The target was an Fe2OG dioxygenase domain-containing protein from Emiliania huxleyi.

Target sequence: MPSITVVRNFVSAADEDALLANIAAAPAERWTGGRPGRRTANWGGRPGEPFVRESLPPWISALVDAIVRSGLWPVDTIGGPPNHCLVNEYEAGAGLTPHTDGVMYAPHVCTLSLGSDVLLDLHAPSAADDAEENARPLASLLLRRRSLNVYAGPAYSGLFHGIAQREQDVLDERVINLEAEDAPGEIIPRGRRWSVVFVHKLQR

Starting minibinder sequence: GIKEVKRQVKRTADDLMGNILKLEVLTNMLKLDEAAAPFGGPALAARIKRTKRAIKATIAMIKRLAKRLKPLTKQYKGML

Modelled complex:
């Protein structure tokens, strides 16, 4: 299993529309804010102390099954399928400070991108501690809408990832996963974006 | 002091791991591009050249960081 993988068109356009409808239908109380231009909803357990596990709704369980069937989630190694899901909704241009996804989860995360394309910046942990906000990322990954990205093992634990606050992205030489259909130098405007994050929350 | 040497060890180790992971992604993309090369045009050929250059530079950085990390680690352990 590669440490970093990006799979384009993991879901169809029709599936994307259905997923966004389910996200839009989520009860208001699932959403928490507290960050500019971003809100988060959780399924599979209510955050807090004690953590209370709950069943995933059918539309999320269907995605879990698809991820497992794809071979992108090594169930036996991790000790189970994804059991928790976070949906982040970003306003156009909103950023995400470089971070890791946490030690409470198994070191394997799958993230489905919906609605808009984005550049995800990869940083070494010590570079993320730099006070300079414009610290140059180690590399960037193009996350197309409807793509699934996977961080496993060393990538999960050893890299910080973030999204710069800006209205558009340029597919320049820092982007390390361009494919044949991509146009180097292309300017990609940012729209409203959803990330559907699948993790396995560990007991304790 | 010991505090600064510890910080240098951490920074060097983190940079080394980051470059190793960057190399993995670049290597995987090169494999995909080379598989497509018989059917690709000048743009794909230019990208293959760019990726090979980036791989070479990343390997050189990994070697420099590894070379730096060894004496820093020894220095830190000697101060404990």
């Amino acid at each position: 299993m590669p440490s970093i993988t990006v799979v384009r068109n993991f879901v169809s356009a029709a599936d994307e529309d259905a997923l966004l409808a389910n996200i839009a239908a989520a009860p208001a109380e699932r959403w928490t804010g507290g960050r500019p231009g971003r809100r988060t909803a959780n399924w599979g357990g209510r955050p807090g102390e004690p953590f209370v596990r709950e069943s995933l709704p059918p539309w999320i369980s269907a995605l879990v099954d698809a991820i497992v069937r794809s071979g992108l989630w090594p169930v036996d190694t991790i000790g189970g399928p994804p059991n928790h899901c976070l949906v982040n909704e970003y306003e156009a241009g909103a950023g995400l400070t470089p971070h890791t996804d946490g030690v409470m989860y198994a070191p394997h995360v799958c993230t489905l991108s919906l609605g808009s394309d984005v550049l995800l910046d990869l940083h070494a942990p010590s570079a993320a501690d730099d006070a300079e906000e414009n610290a140059r990322p180690l590399a960037s990954l193009l996350l197309r809408r409807r793509s699934l990205n996977v961080y496993a093992g060393p990538a999960y634990s050893g890299l910080f990832h973030g999204i710069a606050q800006r209205e558009q992205d340029v597919l320049d030489e820092r982007v390390i996963n361009l494919e044949a259909e991509d146009a180097p130098g292309e300017i990609i405007p940012r729209g409203r974006r959803w990330s559907v994050v699948f993790v396995h929350k560990l007991q304790r | 002091g010991i505090k600064e040497v510890k910080r240098q060890v951490k920074r060097t180790a983190d940079d080394l791991m980051g470059n190793i992971l960057k190399l993995e992604v670049l290597t995987n993309m090169l494999k995909l591009d080379e598989a497509a090369a018989p059917f690709g045009g000048p743009a794909l050929a230019a990208r293959i050249k760019r990726t090979k250059r980036a791989i070479k530079a990343t390997i050189a950085m990994i070697k420099r960081l590894a070379k730096r990390l060894k004496p820093l680690t020894k220095q830190y352990k000697g101060m404990l």

All structures and binding effects described here were computed, and none was measured.

## Mutant 1: G18N

The predicted binding outcome for G18N, relative to the starting design, was a large loss. Binder G18, in helix 1, had only grazed target L138 and L159, and with asparagine there the complex could not be modelled with confidence. Glycine probably let the helix lie close to these leucines, leaving little room for a side chain.

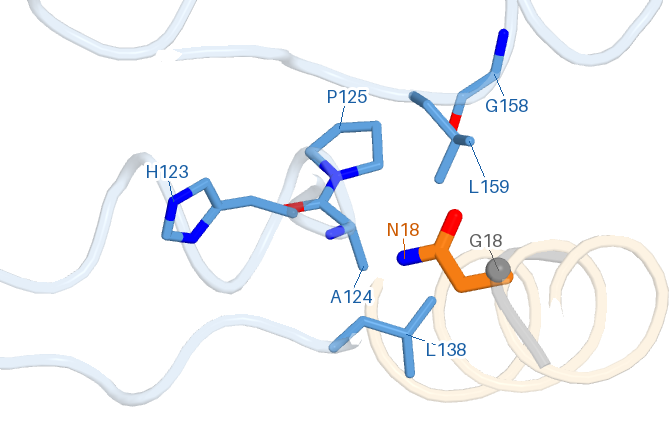
G18N is laid onto the earlier pose near target L138 and L159, with the old side chain gray, the new one orange and target residues blue. These views use one predicted model apiece and draw its polar contacts as dashes; the description keeps to bonds found in a majority of the models.

## Mutant 2: R50H

With R50H, the binder was predicted to grip the target better. Binder R50, in helix 2, had made no consistent contact, whereas histidine packed against target E173. Binder R47 also gained packing on target L178, while binder K22 lost its packing on target L138. The compact ring may have settled against the target more readily than the flexible arginine. R50H became the working design.

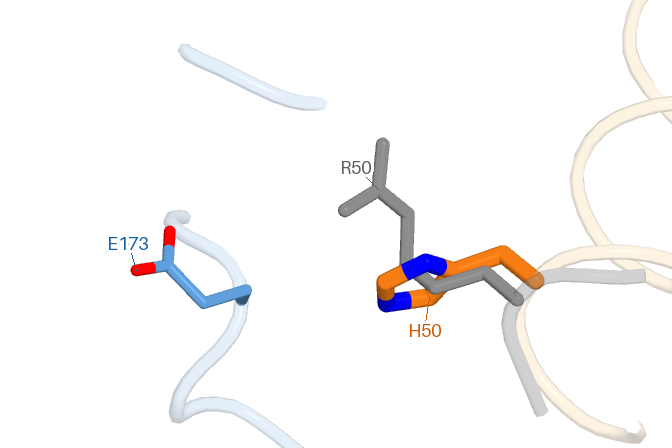
R50H is shown with target E173.

## Mutant 3: G18I

The expected effect of G18I on affinity was detrimental. Isoleucine packed on target L138 and A139, but the binder shifted. Its D14, V25 and N28 gained packing on target L138, N177 and P2, respectively, while its R11, D14 and L21 lost packing on target S126, P125 and P154. A hydrophobic group seemed to suit this spot better than asparagine had, yet its bulk apparently displaced the helix. Glycine stayed.

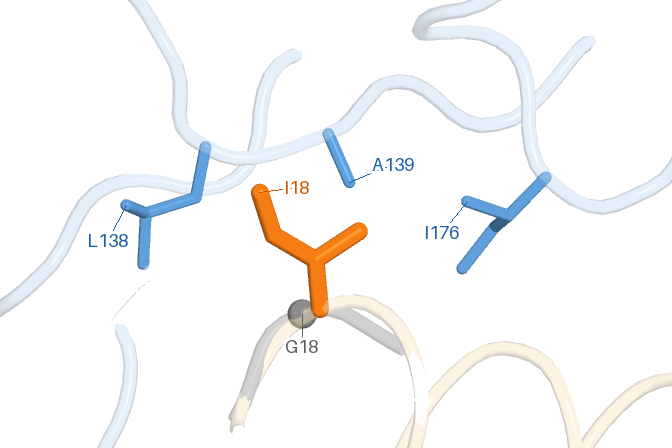
G18I is shown with target L138, A139 and I176, with the old binder laid onto the new pose.

## Mutant 4: K10Y

The K10Y mutant was predicted to lose much of the working design's affinity. Binder K10, in helix 1, had only brushed target P125 and S126, yet tyrosine left no reliable pose. Such light contact did not explain so large an effect, though the rigid ring or the lost charge may have mattered.

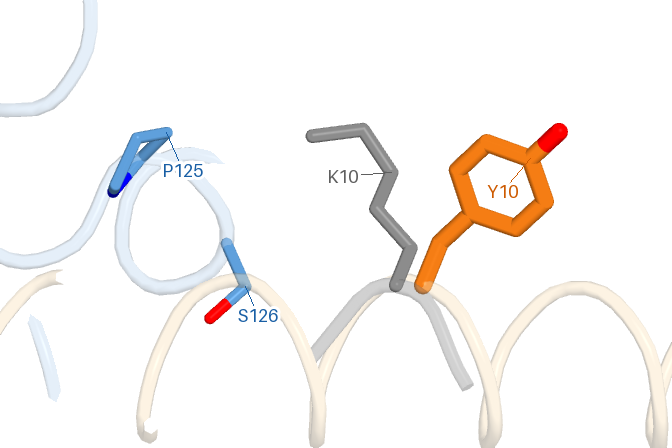
K10Y is shown with target P125 and S126.

## Mutant 5: D14G

With D14G, the binder was expected to bind less tightly. Binder D14, in helix 1, had packed on target P125 and hydrogen-bonded to target S126; glycine merely skimmed target A124 and P125. New packing of binder M17 on target P125 and G158 did not compensate. The lost hydrogen bond and glycine's tendency to loosen a helix were both plausible causes.

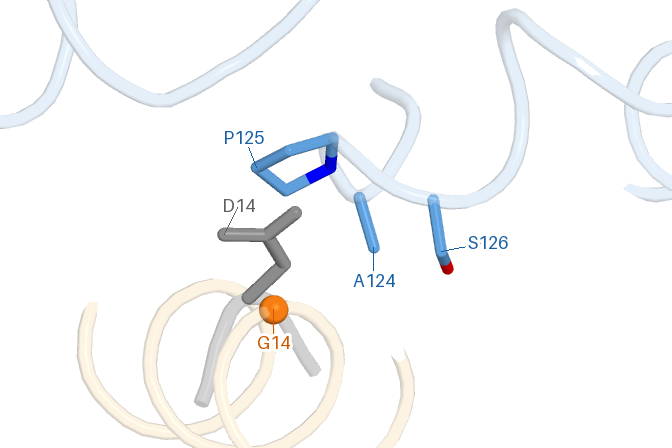
D14G is shown with target A124, P125 and S126.

## Mutant 6: L21K

Against the working design, the predicted outcome for L21K was a large loss. Binder L21, midway along helix 1, had packed into a nonpolar patch formed by target P154, A155 and L159. Lysine yielded no dependable pose, probably because its charge would have had to give up water without finding a partner there.

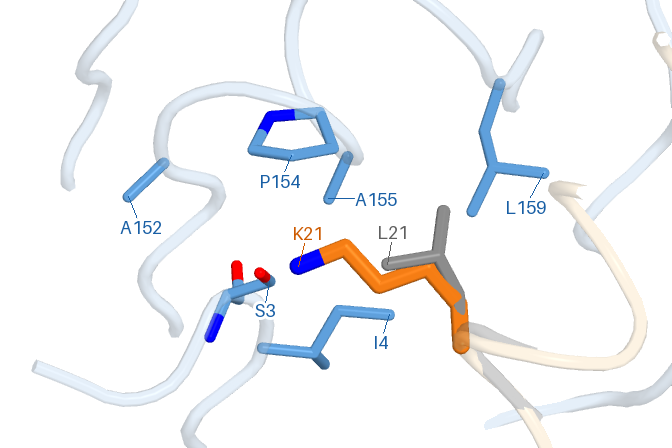
L21K is laid onto the earlier pose near target P154, A155 and L159.

## Mutant 7: R11E

With R11E, the modelled binder gripped the target far worse. Binder R11, in helix 1, had packed on target S126, and the glutamate version could not be placed confidently. The target's sequence just beyond S126 was rich in acidic residues, including D129 and D130, so reversing the charge may have introduced repulsion.

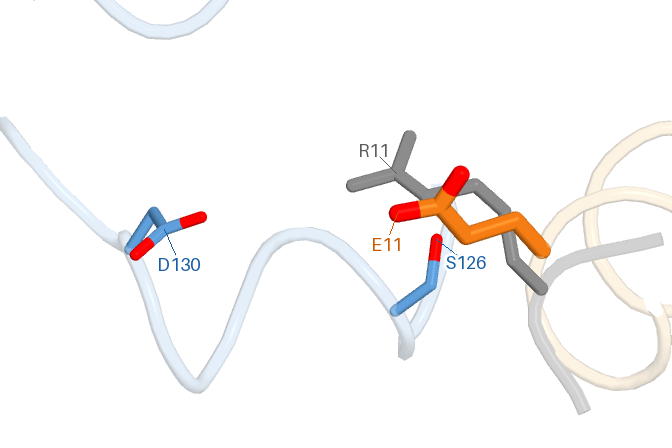
R11E is shown with target S126 and D130.

## Mutant 8: E24H

The computed effect of E24H on affinity was strongly detrimental. Binder E24, in helix 1, had packed on target S3 and hydrogen-bonded to both its side chain and backbone. Histidine kept only the side-chain bond. Binder L21 lost packing on target A155, and binder K22 on target A139 and I176.

Farther along the helix, binder K10 formed a salt bridge with target D129 and binder D15 a hydrogen bond with target S126, but binder D14 came close to the like charge of target D129. In this pose, glutamate's hold on the target backbone may have helped keep the helix seated.

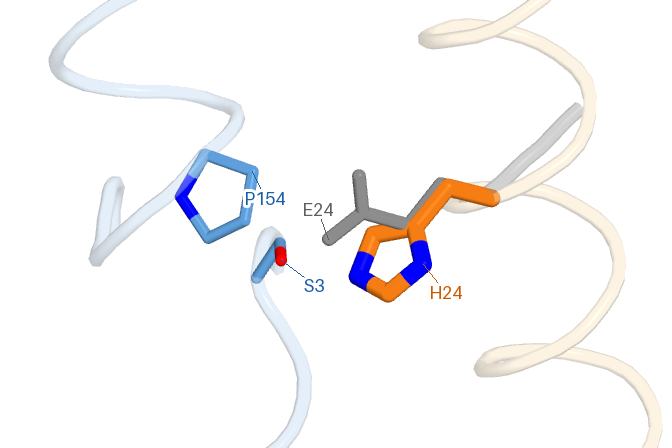
E24H is shown with target S3 and P154, with the old binder laid onto the new pose.

## Mutant 9: L21F

The L21F mutant lost a great deal of predicted affinity. Phenylalanine packed on target P154, A155 and L159 just as leucine had, and binder R11 even gained a salt bridge with target E133. The contacts did not account for the loss. Taken with L21K, it suggested that the patch needed leucine's size and shape as well as its nonpolar character.

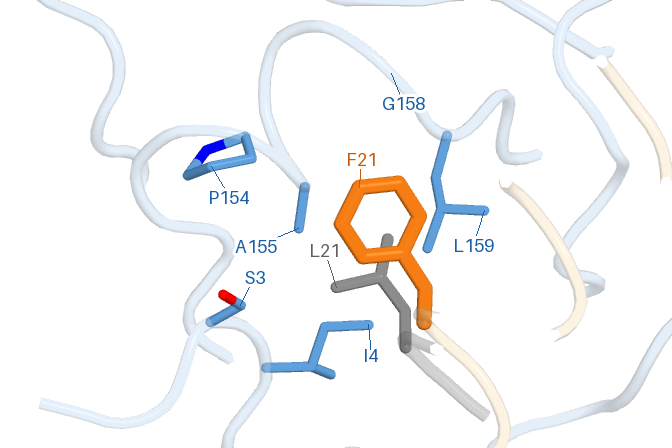
L21F is shown with target P154, A155 and L159.

## Mutant 10: R47E

With R47E, the binder was expected to bind far less tightly. Binder R47, in helix 2, had packed on target L178 and E179 and hydrogen-bonded to the latter's backbone. Glutamate kept only a faint contact with target L178, and new packing of binder L44 on target A180 did not offset this. The replacement removed a hydrogen-bond donor and put negative charge beside an acidic loop, both likely drawbacks.

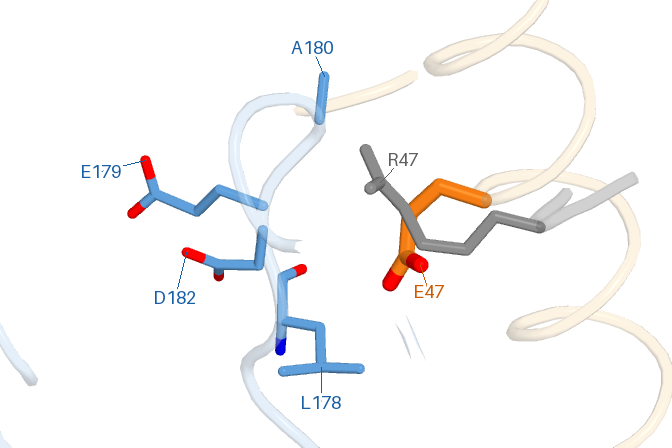
R47E is shown with target L178, E179, A180 and D182.

## Mutant 11: V25I

Compared with the working design, V25I came out as a large predicted loss. At this helix 1 position, valine and isoleucine both packed on target I4 and I176, so the contacts offered no explanation. The space between those two side chains may have been too tight for one more carbon.

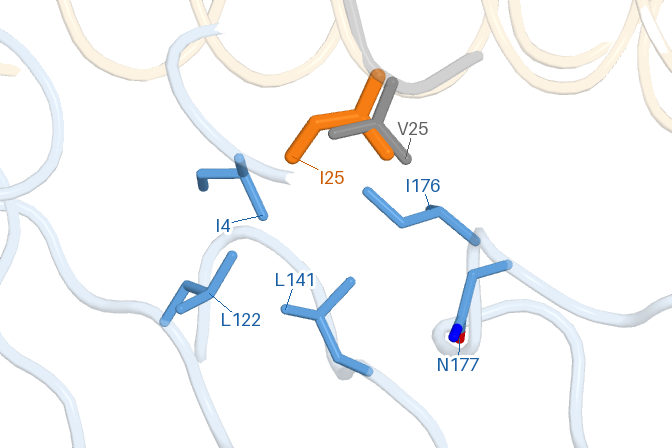
V25I is shown with target I4, L122, L141, I176 and N177.

## Mutant 12: R47Y

With R47Y, the binder's predicted grip was worse. Tyrosine preserved the packing on target L178 but lost both the packing and the backbone hydrogen bond at target E179. The setback was smaller than with glutamate, consistent with a neutral side chain avoiding repulsion while lacking arginine's attraction to the acidic loop.

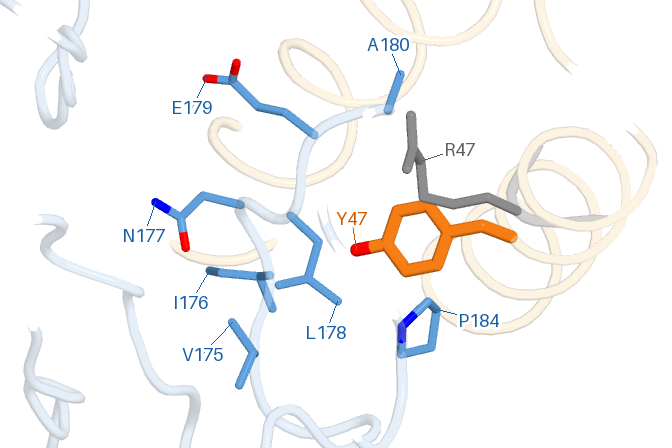
R47Y is shown with target I176, N177, L178 and E179.

## Mutant 13: E24I

The predicted effect of E24I on affinity was strongly detrimental. Isoleucine could not reproduce the hydrogen bonds from binder E24 to target S3, and no trustworthy pose emerged. As with E24H, the result suggested that the binder, as it then sat, relied on this polar attachment.

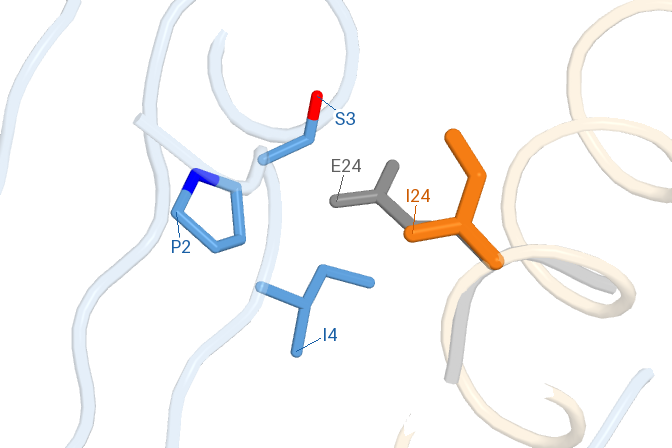
E24I is laid onto the earlier pose near target P2, S3 and I4.

## Mutant 14: P71A

The P71A mutant roughly kept its predicted affinity. Neither proline nor alanine at this position in binder helix 2 made lasting contact with the target. Alanine generally suits a helix better, but that brought no evident benefit, and the replacement was not kept.

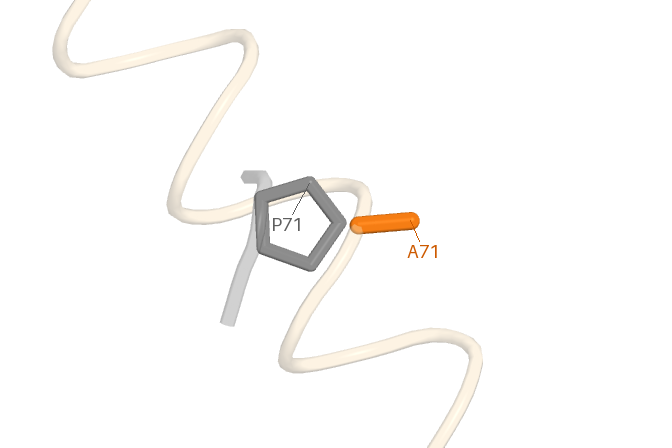
P71A is shown with no target residue close enough to be drawn.

## Mutant 15: N28M

With N28M, the binder was expected to bind much less tightly. Binder N28, in helix 1, had touched target P2 only lightly, yet methionine left the pose uncertain. That contact explained little, although a longer, nonpolar side chain may have fitted poorly beside the target's N-terminus.

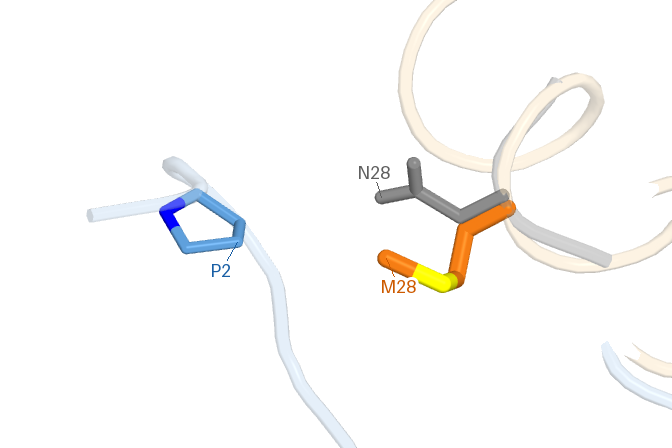
N28M is laid onto the earlier pose near target P2.

## Mutant 16: M29R

For M29R, the predicted outcome against the working design was a gain. Binder M29, in helix 1, had packed on target N177; arginine instead packed on target E179 and formed a salt bridge with it. The binder also shifted, its R11, D14 and L21 losing their packing on target S126, P125 and P154, respectively. Binder D14 now packed on target L138, and binder R11 paired with target E133, though close to the like charge of target R136.

A positive side chain plausibly suited the acidic loop, but the benefit could also have come from the new seating. The working design became R50H/M29R.

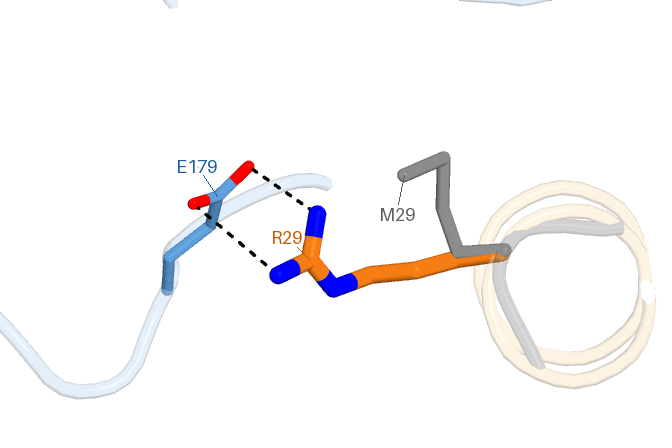
M29R is shown with target E179, with the old binder laid onto the new pose.

## Mutant 17: E24I

With E24I, now added to R50H/M29R, the binder was predicted to grip the target better. Isoleucine gave up glutamate's hydrogen bonds to target S3 and only grazed target S3 and I4. However, binder L21 gained packing on target L138, binder N28 on target T5 and binder L32 on target L72, while binder R29 lost its salt bridge with target E179.

The same replacement had caused a large predicted loss before M29R. The shifted helix apparently no longer depended on the bonds to target S3, and releasing them may have let neighbouring residues pack more closely. E24I joined the working design.

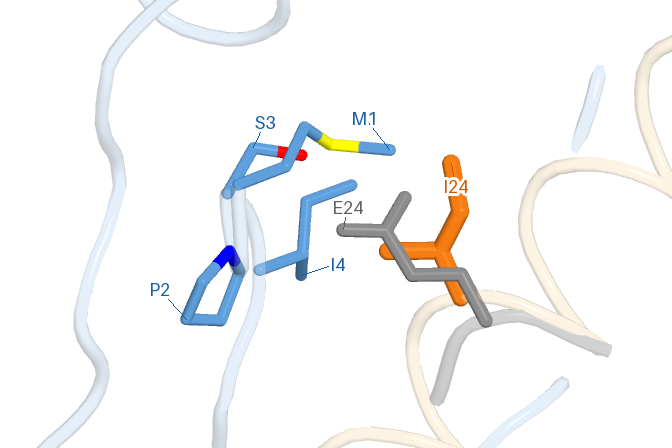
E24I is shown with target M1, P2, S3 and I4.

## Mutant 18: R47K

No appreciable effect on affinity was expected from R47K. Binder R47 by then formed a salt bridge with target E179, and lysine formed one too. Alongside the glutamate and tyrosine results, this suggested that positive charge mattered more here than arginine's particular shape. Arginine was retained.

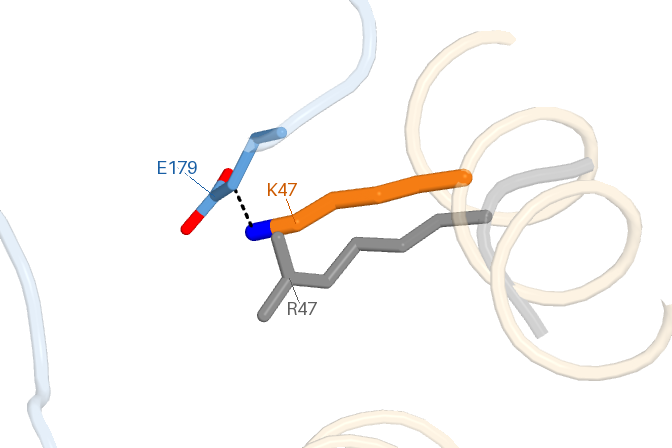
R47K is shown with target E179.

## What the predictions favored

The best design was R50H/M29R/E24I, predicted to bind far better than the starting design, with a confidently modelled interface.

Final sequence: GIKEVKRQVKRTADDLMGNILKLIVLTNRLKLDEAAAPFGGPALAARIKHTKRAIKATIAMIKRLAKRLKPLTKQYKGML

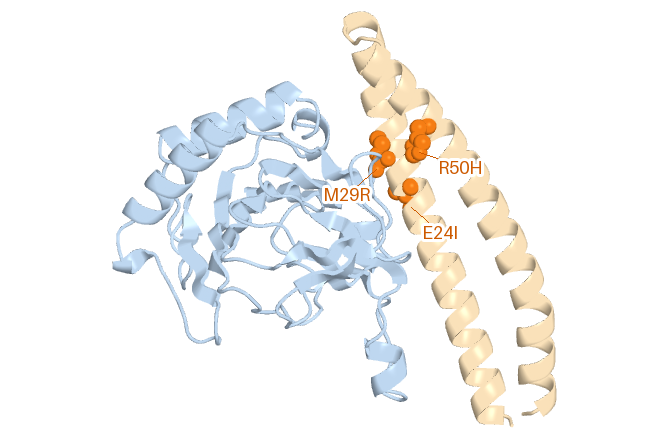
The final complex is shown with the target pale blue, the binder pale orange and the side chains that differ from the start as orange spheres.

Helix 1 carried most of the interface, around a nonpolar centre. Binder M17 and L21 packed on target L138, with binder L21 also reaching target L159. Binder V25 lay against target I4, I176 and N177, binder K22 against target I176, and binder L32 against target L72. The predictions favored a close fit here: glycine at binder position 18, leucine at 21 and valine at 25. Aspartate was preferred to glycine at 14, and asparagine to methionine at 28, where it ultimately hydrogen-bonded to target T5 and the backbone of target I4.

On either side, the predictions favored positive side chains facing acidic target residues. Binder K6 paired with target D129, and binder R7 and R11 with target E133, on which binder K10 also packed. At the other end, arginine or lysine at binder position 47 paired with target E179, while binder R29 hydrogen-bonded to the backbone of target N177 and L178. Histidine was preferred to arginine at binder position 50, and isoleucine to glutamate at 24 only once R29 was present.

The replacements to avoid, on these predictions, were acids at binder positions 11 and 47, tyrosine at 10 or 47, charge at 21, and extra bulk at 18, 21, 25 or 28. All were tested before the binder shifted with M29R, and E24I showed that a preference could reverse with the pose.